An aspartate on a loop of the target, a PglD N-terminal domain-containing protein from Acinetobacter parvus, marked the site examined here. Around it lay a mix of polar and hydrophobic loop residues, with a helix to one side. The binder was an antibody Fv, numbered sequentially along each chain. All structures and outcomes were computed, and none was tested experimentally.

Target sequence: MHLQAIVAVGNNALRLQWQQTVLGLGIELTSVIHPHSMISPTAQIGLGVSVMAGCIISRKTVINDGVILNIGALLDHDVVIEQFAHLSVGVKVAGGQTIAAHSFLEVGTCILH

Starting Fv: VH: QVQLVQSGAEVKKPGSSVKVSCKASGYTSTNSLDHWVRQAPGQGLEWIGWIYHGNRQTEYNEKFKGKATITADESTNTAYMELSSLRSEDTAVYYCARNDGGDGIAYWGQGTLVTVSS VL: DIQMTQSPSTLSASVGDRVTITCRSSQSVINFNRINYLEWYQQKPGKAPKLLIYKASNLQSGVPARFSGSGSGTEFTLTISSLQPDDFATYYCFQLYWLPATFGQGTKVEVK

Computed backbone of the complex, before any changes:
């Protein structure tokens, strides 16, 4: 039996700490994707990622390890979400943008070109 | 090309505060990430924290929480770091540095020497 | 905190020498796509650090081809294939995969 885990804590520092603990125990991280999200076949989803309901992840977008995409986050093409970022409810990111590692984007934030 | 220009050297008394500025010129973006790094005399580099210009969110090395406060002014594309309750151990060169695309910290300010004399 | 340990701390070398510097991280800095979030910086006295290598092995624009980076996970190497006079400096590895971001203690490359 191959144990896998997900850390679903919204706080970035706590999520990082718990993911380090889980990995230190030799437990593999997995990702959870809500069935009512839409993810392009060319998008890439890392480990320990949570994708909540209503998210749209467009072509060639990369979601790095430990990211939370909260309800209704909308990511255009060629976006990069670096590790352990948390995009809260309704965040919108324009194409080609990179969201910094460990950042927290508040509800409804729009990242423009 | 992005250029980062920091405010000039400061000589401060213990217990005072100092605010170092870091103005970016050339290409500018609200999605830029500015790091602050210190180097005490004869010592290595030490990461203080960073600010994300998209929403002015900060992250700090725990060692510097309560000591350093990082802020930014998006209208002038300038980041700031304030050091409070200065002690002689805070004497160092302080650098700002910018990451614009996740491919490393390519742009560095010239450094600001802060000297705390007792 | 992730500890970044460089070896050696000081290295004496002559122009033309092949120089290798190692960096060990206390935790892996590789992501799901096998990208290593490890950078190398050069610093000369009185100057700001200069980015040499990002993502373990990518040469930053404008950096001479004699510099190269290798390694994966927890062990990394910076190599200077033929040391030049301009290369006498202090070198730092750096990671930002985990917080806090951390530098290695530095490796000073000095004239033999």
């Amino acid at each position: 039996m191959h144990l896998q885990a997900i850390v679903a804590v919204g706080n970035n520092a706590l999520r990082l700490q718990w993911q380090q603990t889980v990995l230190g125990l030799g437990i593999e991280l997995t990702s959870v994707i809500h069935p009512h999200s839409m993810i392009s076949p060319t998008a890439q989803i890392g480990l320990g990622v949570s994708v909540m309901a209503g998210c749209i992840i467009s072509r060639k977008t990369v979601i790095n390890d430990g990211v939370i995409l909260n309800i209704g986050a909308l990511l255009d093409h060629d976006v990069v979400i670096e590790q352990f970022a948390h995009l809260s409810v309704g965040v919108k990111v324009a194409g080609g943008q990179t969201i910094a590692a460990h950042s927290f984007l508040e509800v409804g934030t729009c990242i423009l070109h | 090309q992005v250029q980062l220009v920091q405010s000039g050297a400061e000589v401060k008394k213990p217990g005072s505060s100092v605010k170092v500025s870091c103005k970016a010129s050339g290409y500018t973006s609200t999605n830029s990430l500015d790091h602050w790094v210190r180097q005490a005399p004869g010592q290595g580099l030490e990461w203080i924290g960073w600010i994300y210009h998209g929403n002015r969110q900060t992250e700090y090395n725990e060692k510097f929480k309560g000591k350093a406060t990082i802020t930014a002014d998006e209208s002038t594309n300038t980041a700031y770091m304030e050091l409070s309750s200065l002690r002689s151990e805070d004497t160092a060169v302080y650098y700002c540095a910018r990451n614009d695309g996740g491919d490393g910290i390519a742009y560095w300010g010239q450094g600001t020497l802060v000297t705390v004399s007792s | 905190d992730i500890q970044m340990t460089q070896s050696p701390s000081t290295l004496s070398a002559s122009v033309g020498d092949r120089v290798t510097i190692t960096c060990r991280s206390s935790q892996s800095v590789i992501n799901f796509n096998r990208i290593n979030y490890l950078e190398w910086y050069q610093q000369k006295p009185g100057k700001a650090p200069k980015l040499l290598i990002y993502k373990a092995s990518n040469l930053q624009s404008g950096v001479p081809a004699r510099f190269s980076g290798s390694g994966s996970g927890t062990e990394f190497t910076l190599t200077i294939s033929s040391l030049q006079p301009d290369d006498f400096a202090t070198y730092y590895c750096f990671q930002l995969y985990w917080l806090p971001a951390t530098f290695g203690q530095g490796t000073k490359v000095e004239v033999k």

Binder residues are labelled VH or VL, and unlabelled residues belong to the target. In the starting model, VL faced Asp65 and its surroundings, while VH lay along the stretch from Gln97 to Leu105. Each mutant was compared with the template, the best design up to that point.

## VH N55E and Q57A

Combining VH N55E and Q57A in CDR-H2 was predicted to destabilize the complex. In the template, VH Asn55 and VH Gln57 both hydrogen-bonded to the backbone of Phe104, and the glutamine also packed against that residue. The mutant could not be placed reliably on the target. Alanine has no polar side chain and glutamate cannot donate a hydrogen bond, so either substitution may have weakened the hold on this backbone.

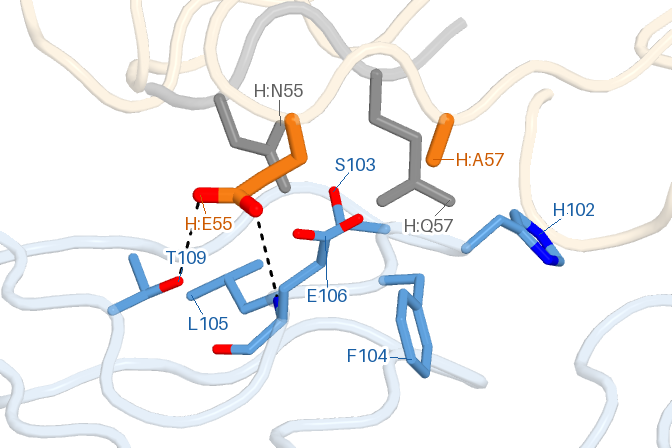
VH N55E and Q57A beside target residues His102 to Glu106 and Thr109, with old side chains in gray, new ones in orange and the target in blue. Each close-up shows one of several predicted models, with close polar atoms joined by dashes; only those that persist from model to model count as bonds in the text.

## VH E59K and VL Y37W

The mutant carrying VH E59K and VL Y37W came out behind in the prediction. VH Glu59 in CDR-H2 had only grazed His102, whereas VL Tyr37 in CDR-L1 had hydrogen-bonded to Asn64 and Glu82 and rested against the latter. No dependable binding mode emerged. Tryptophan is bulkier and lacks the hydroxyl, which might explain this, although the charge reversal in VH could also have contributed.

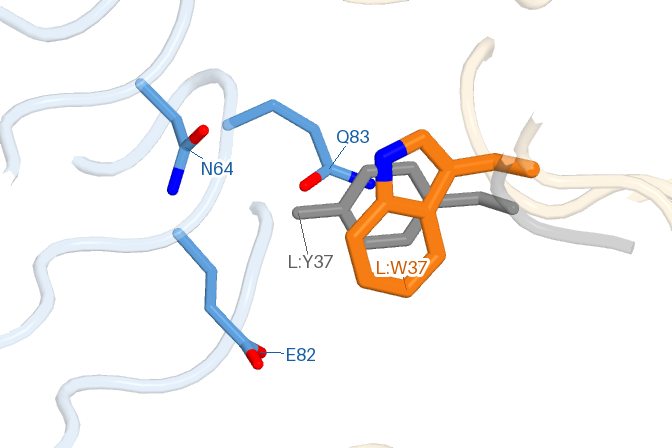
VL Y37W with target Asn64, Glu82 and Gln83.

## VL N31E

With VL N31E in CDR-L1, predicted affinity was lower. The asparagine had lain against Asn64 and shared a hydrogen bond with it, while the position of the glutamate remained uncertain. A longer, negatively charged side chain was probably a poor match so near the acidic Asp65.

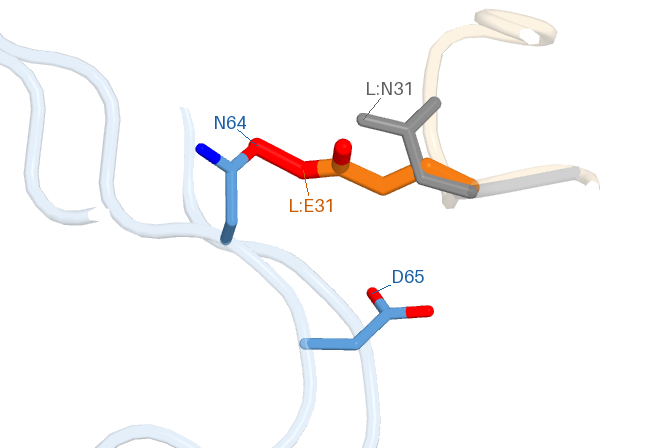
VL N31E with target Asn64 and Asp65.

## VL Y37N and Y97L

Together, VL Y37N and Y97L underperformed in silico. VL Tyr97 in CDR-L3 had hydrogen-bonded to Asp65 and packed against Asp65 and Gln83, while its backbone bonded to Gln83 and His102. The mutant's orientation was unresolved. Leucine offers no hydroxyl to Asp65, and asparagine may have been too short to reach Asn64 and Glu82 as VL Tyr37 had, but the two effects could not be separated.

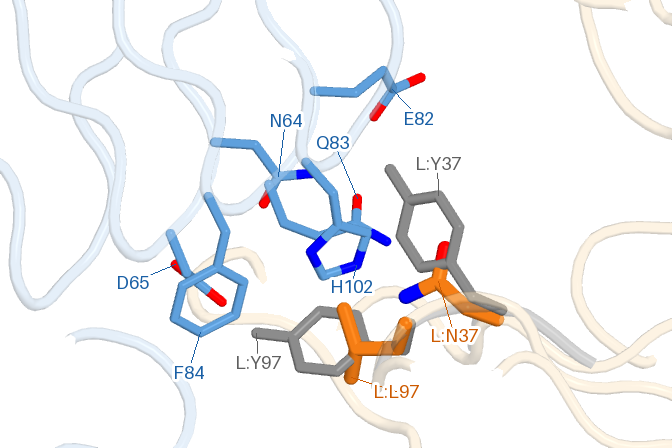
VL Y97L and Y37N, superimposed on the template's pose, with target Asn64, Asp65, Glu82, Gln83, Phe84 and His102.

## VL F32W and Y97F

The predicted effect of VL F32W with Y97F was negative. VL Phe32 in CDR-L1 had nestled among Gln44, Ile45, Gly46, Leu47, Val62, Asn64 and Asp65, with its backbone hydrogen-bonded to Asp65. Although both positions stayed aromatic, the mutant had no trustworthy pose. Tryptophan may have crowded this niche, and phenylalanine at VL 97 lacked the hydroxyl that could bond to Asp65.

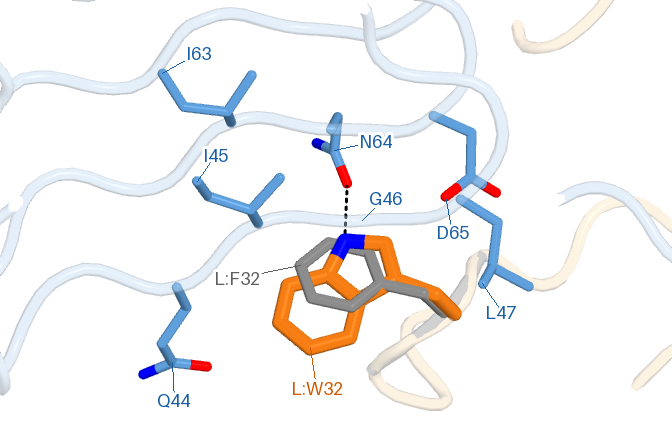
VL F32W with target Gln44 to Leu47 and Ile63 to Asp65.

## VL Y37T

On its own, VL Y37T lowered predicted affinity. The mutant could not be docked with confidence, so its contacts were unknown. Threonine retains a hydroxyl but holds it close to the backbone, which suggested that tyrosine's reach toward Asn64 and Glu82, or its ring against Glu82, mattered.

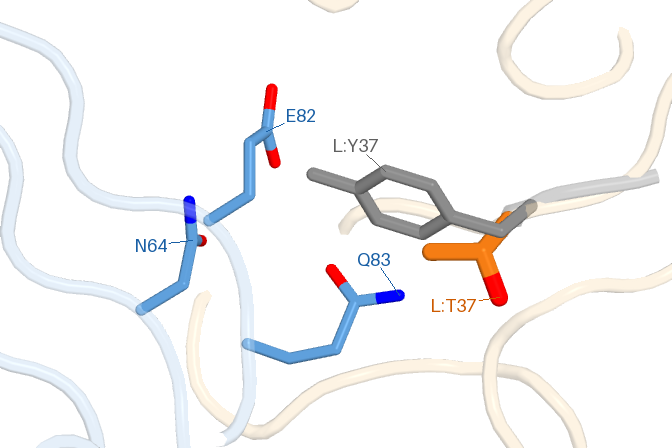
VL Y37T with target Asn64, Glu82 and Gln83.

## VL I30Q and Y97E

Pairing VL I30Q with Y97E was predicted to destabilize the complex. VL Ile30 in CDR-L1 had merely brushed Asp65, whereas VL Tyr97 had engaged it closely, and the mutant's placement was unreliable. Losing the tyrosine and introducing a carboxylate that could repel Asp65 was a plausible cause, though neither substitution was tested alone.

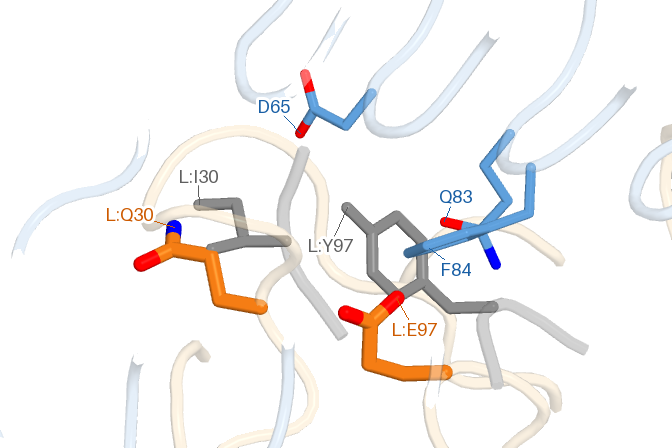
VL Y97E and I30Q with target Asp65, Gln83 and Phe84.

## VL F32L

VL F32L fell behind the template in the prediction. No well-defined arrangement replaced the phenylalanine's broad contact with the loops around Gly46 and Asn64. Because leucine is also hydrophobic, the size and flatness of the ring appeared to count as well.

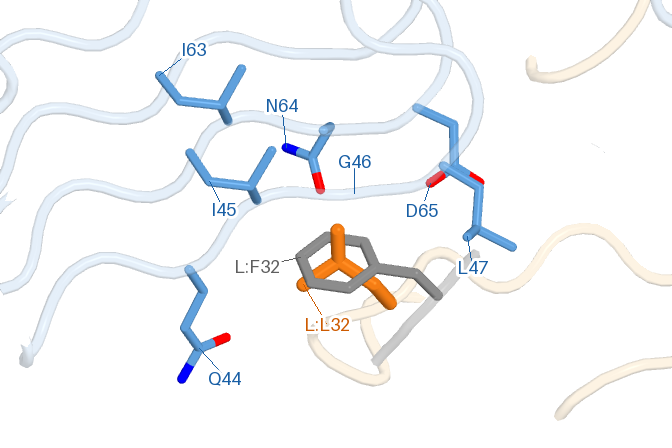
VL F32L with target Gln44 to Leu47 and Ile63 to Asp65.

## VL F32N

For VL F32N, the predicted effect was negative. The binding mode was again uncertain. Asparagine, small and polar, could hardly have reproduced the ring's packing against Ile45, Leu47 and Val62. Read alongside the leucine and tryptophan mutants, this suggested a niche closely matched to phenylalanine.

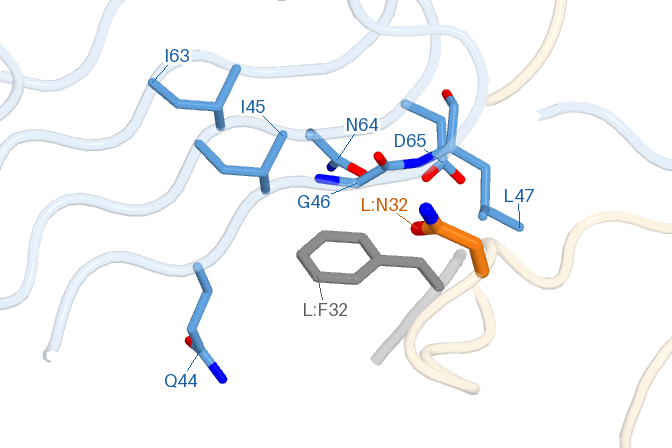
VL F32N, superimposed on the template's pose, with target Gln44 to Leu47 and Ile63 to Asp65.

## VH G101V

VH G101V in CDR-H3 outperformed the template by a wide margin in silico. The glycine had scarcely reached Thr98, but valine packed against both Thr98 and Ala100, probably filling empty space with a compact nonpolar group. Elsewhere, VL Tyr97 gained contact with Phe84, while VH Asn31 lost its hydrogen bond to Gln97 and VH Tyr52 its contact with Leu105. This mutant became the template.

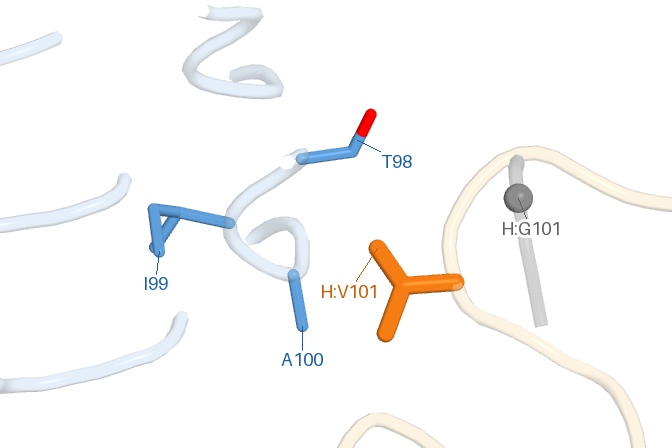
VH G101V with target Thr98, Ile99 and Ala100.

## VH N31R and VL Y37R

Predicted affinity was lower with VH N31R and VL Y37R. In the new template, VH Asn31 in CDR-H1 hydrogen-bonded to the backbone of Thr98, and the arginine also bonded to that residue. VL Arg37 formed a salt bridge with Glu82 in place of the tyrosine's hydrogen bond, while VL Leu99 lost contact with Leu16. These changes did not clearly explain the outcome, though ordering and desolvating flexible, charged side chains may have cost more than the salt bridge returned.

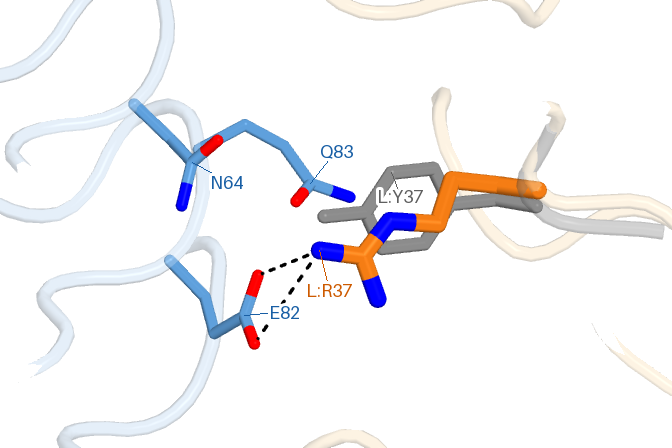
VL Y37R with target Asn64, Glu82 and Gln83.

## VH G54F and VL L99E

The combination of VH G54F and VL L99E was predicted to stabilize the complex. VH Gly54 in CDR-H2 had made no lasting contact, whereas phenylalanine settled on Leu105, Thr109 and Ile111. In CDR-L3, VL Glu99 kept the leucine's contact with His102 but not with Leu16, and VL Gln27 no longer packed against Gln20. Covering a largely hydrophobic patch with an aromatic ring was a plausible source of the gain, but neither substitution was isolated. Both were carried into the template.

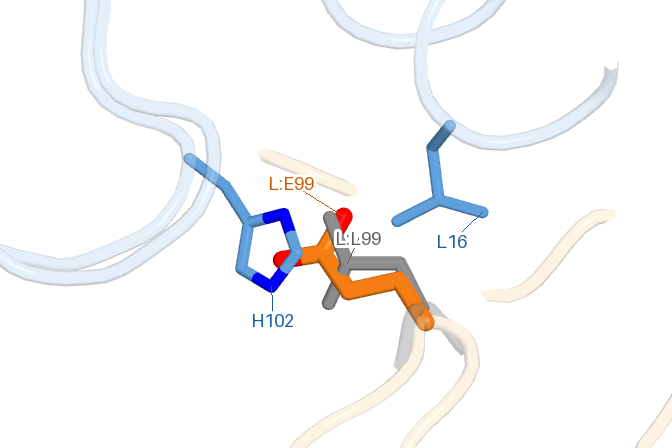
VL L99E with target Leu16 and His102.

## VH V101L and VL A101F

Adding VH V101L and VL A101F gave a mutant that underperformed in silico. The leucine touched Thr98, Ile99 and Ala100, just as valine did in this template. VL Phe101 in CDR-L3 reached His102, where alanine had made no persistent contact, but VL Asn31 stopped packing against Asn64. The extra bulk at either position may have shifted the Fv, although the contacts did not settle the cause.

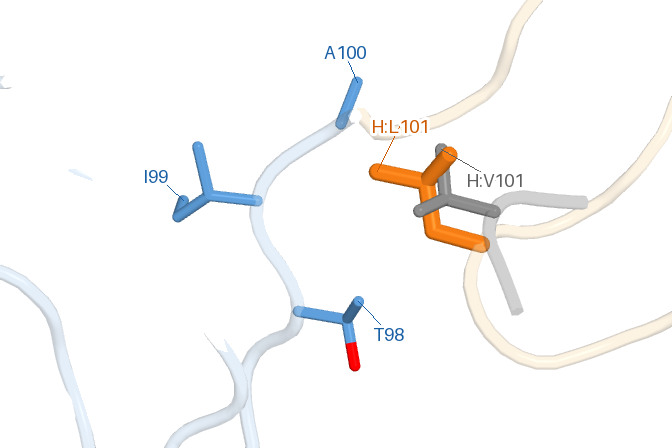
VH V101L with target Thr98, Ile99 and Ala100.

## VH L33T and VL I30V

VH L33T with VL I30V left predicted affinity essentially unchanged. In CDR-H1, threonine only skimmed Ala100, against which leucine had packed, and VL Val30 remained as marginal to Asp65 as isoleucine had been. VH Trp50 gained contact with Ser103. Both positions seemed to tolerate smaller side chains, unless opposing effects cancelled, and the template was retained.

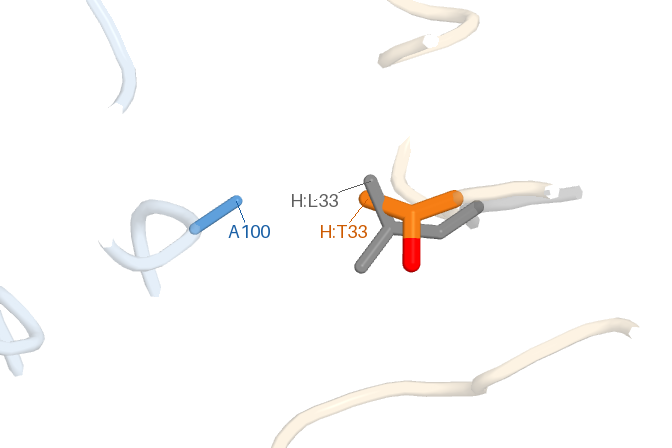
VH L33T with target Ala100.

## The resulting design

The best design carried VH G54F, VH G101V and VL L99E. It came out far ahead of the starting Fv in the prediction, with an interface modelled at moderate confidence.

Final Fv: VH: QVQLVQSGAEVKKPGSSVKVSCKASGYTSTNSLDHWVRQAPGQGLEWIGWIYHFNRQTEYNEKFKGKATITADESTNTAYMELSSLRSEDTAVYYCARNDVGDGIAYWGQGTLVTVSS VL: DIQMTQSPSTLSASVGDRVTITCRSSQSVINFNRINYLEWYQQKPGKAPKLLIYKASNLQSGVPARFSGSGSGTEFTLTISSLQPDDFATYYCFQLYWEPATFGQGTKVEVK

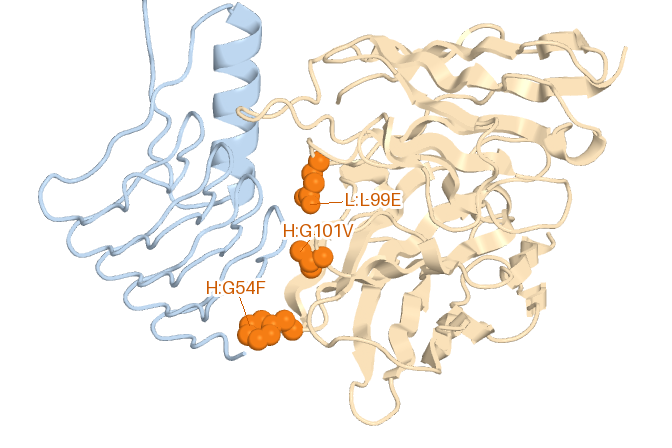
The final complex, with the target in pale blue, the binder in pale orange and the side chains that differ from the start as orange spheres.

## What the target asked of a binder

Around Asn64 and Asp65, the predictions favored phenylalanine at VL 32 to fill the niche between loops, a neutral amide at VL 31, and tyrosine at VL 37 to reach Asn64 and Glu82. They also favored keeping VL Tyr97 against Asp65, though it was only changed in pairs. VL Trp98, never varied, covered Leu16, Gln20, Leu23 and Phe84.

On the VH side, the clearest predicted gain came from a compact hydrophobic valine at VH 101, against Thr98 to Ala100. The favored design also placed an aromatic ring at VH 54 over Leu105, Thr109 and Ile111, together with VL Glu99 beside His102, and kept amides at VH 55 and 57 for the Phe104 backbone.

The predictions argued against replacing the VL aromatics at 32, 37 and 97, bringing acidic side chains near Asp65, or assuming that a salt bridge or added bulk would help. They favored preserving the existing VL contacts and adding hydrophobic packing where the VH glycines had left the target uncovered.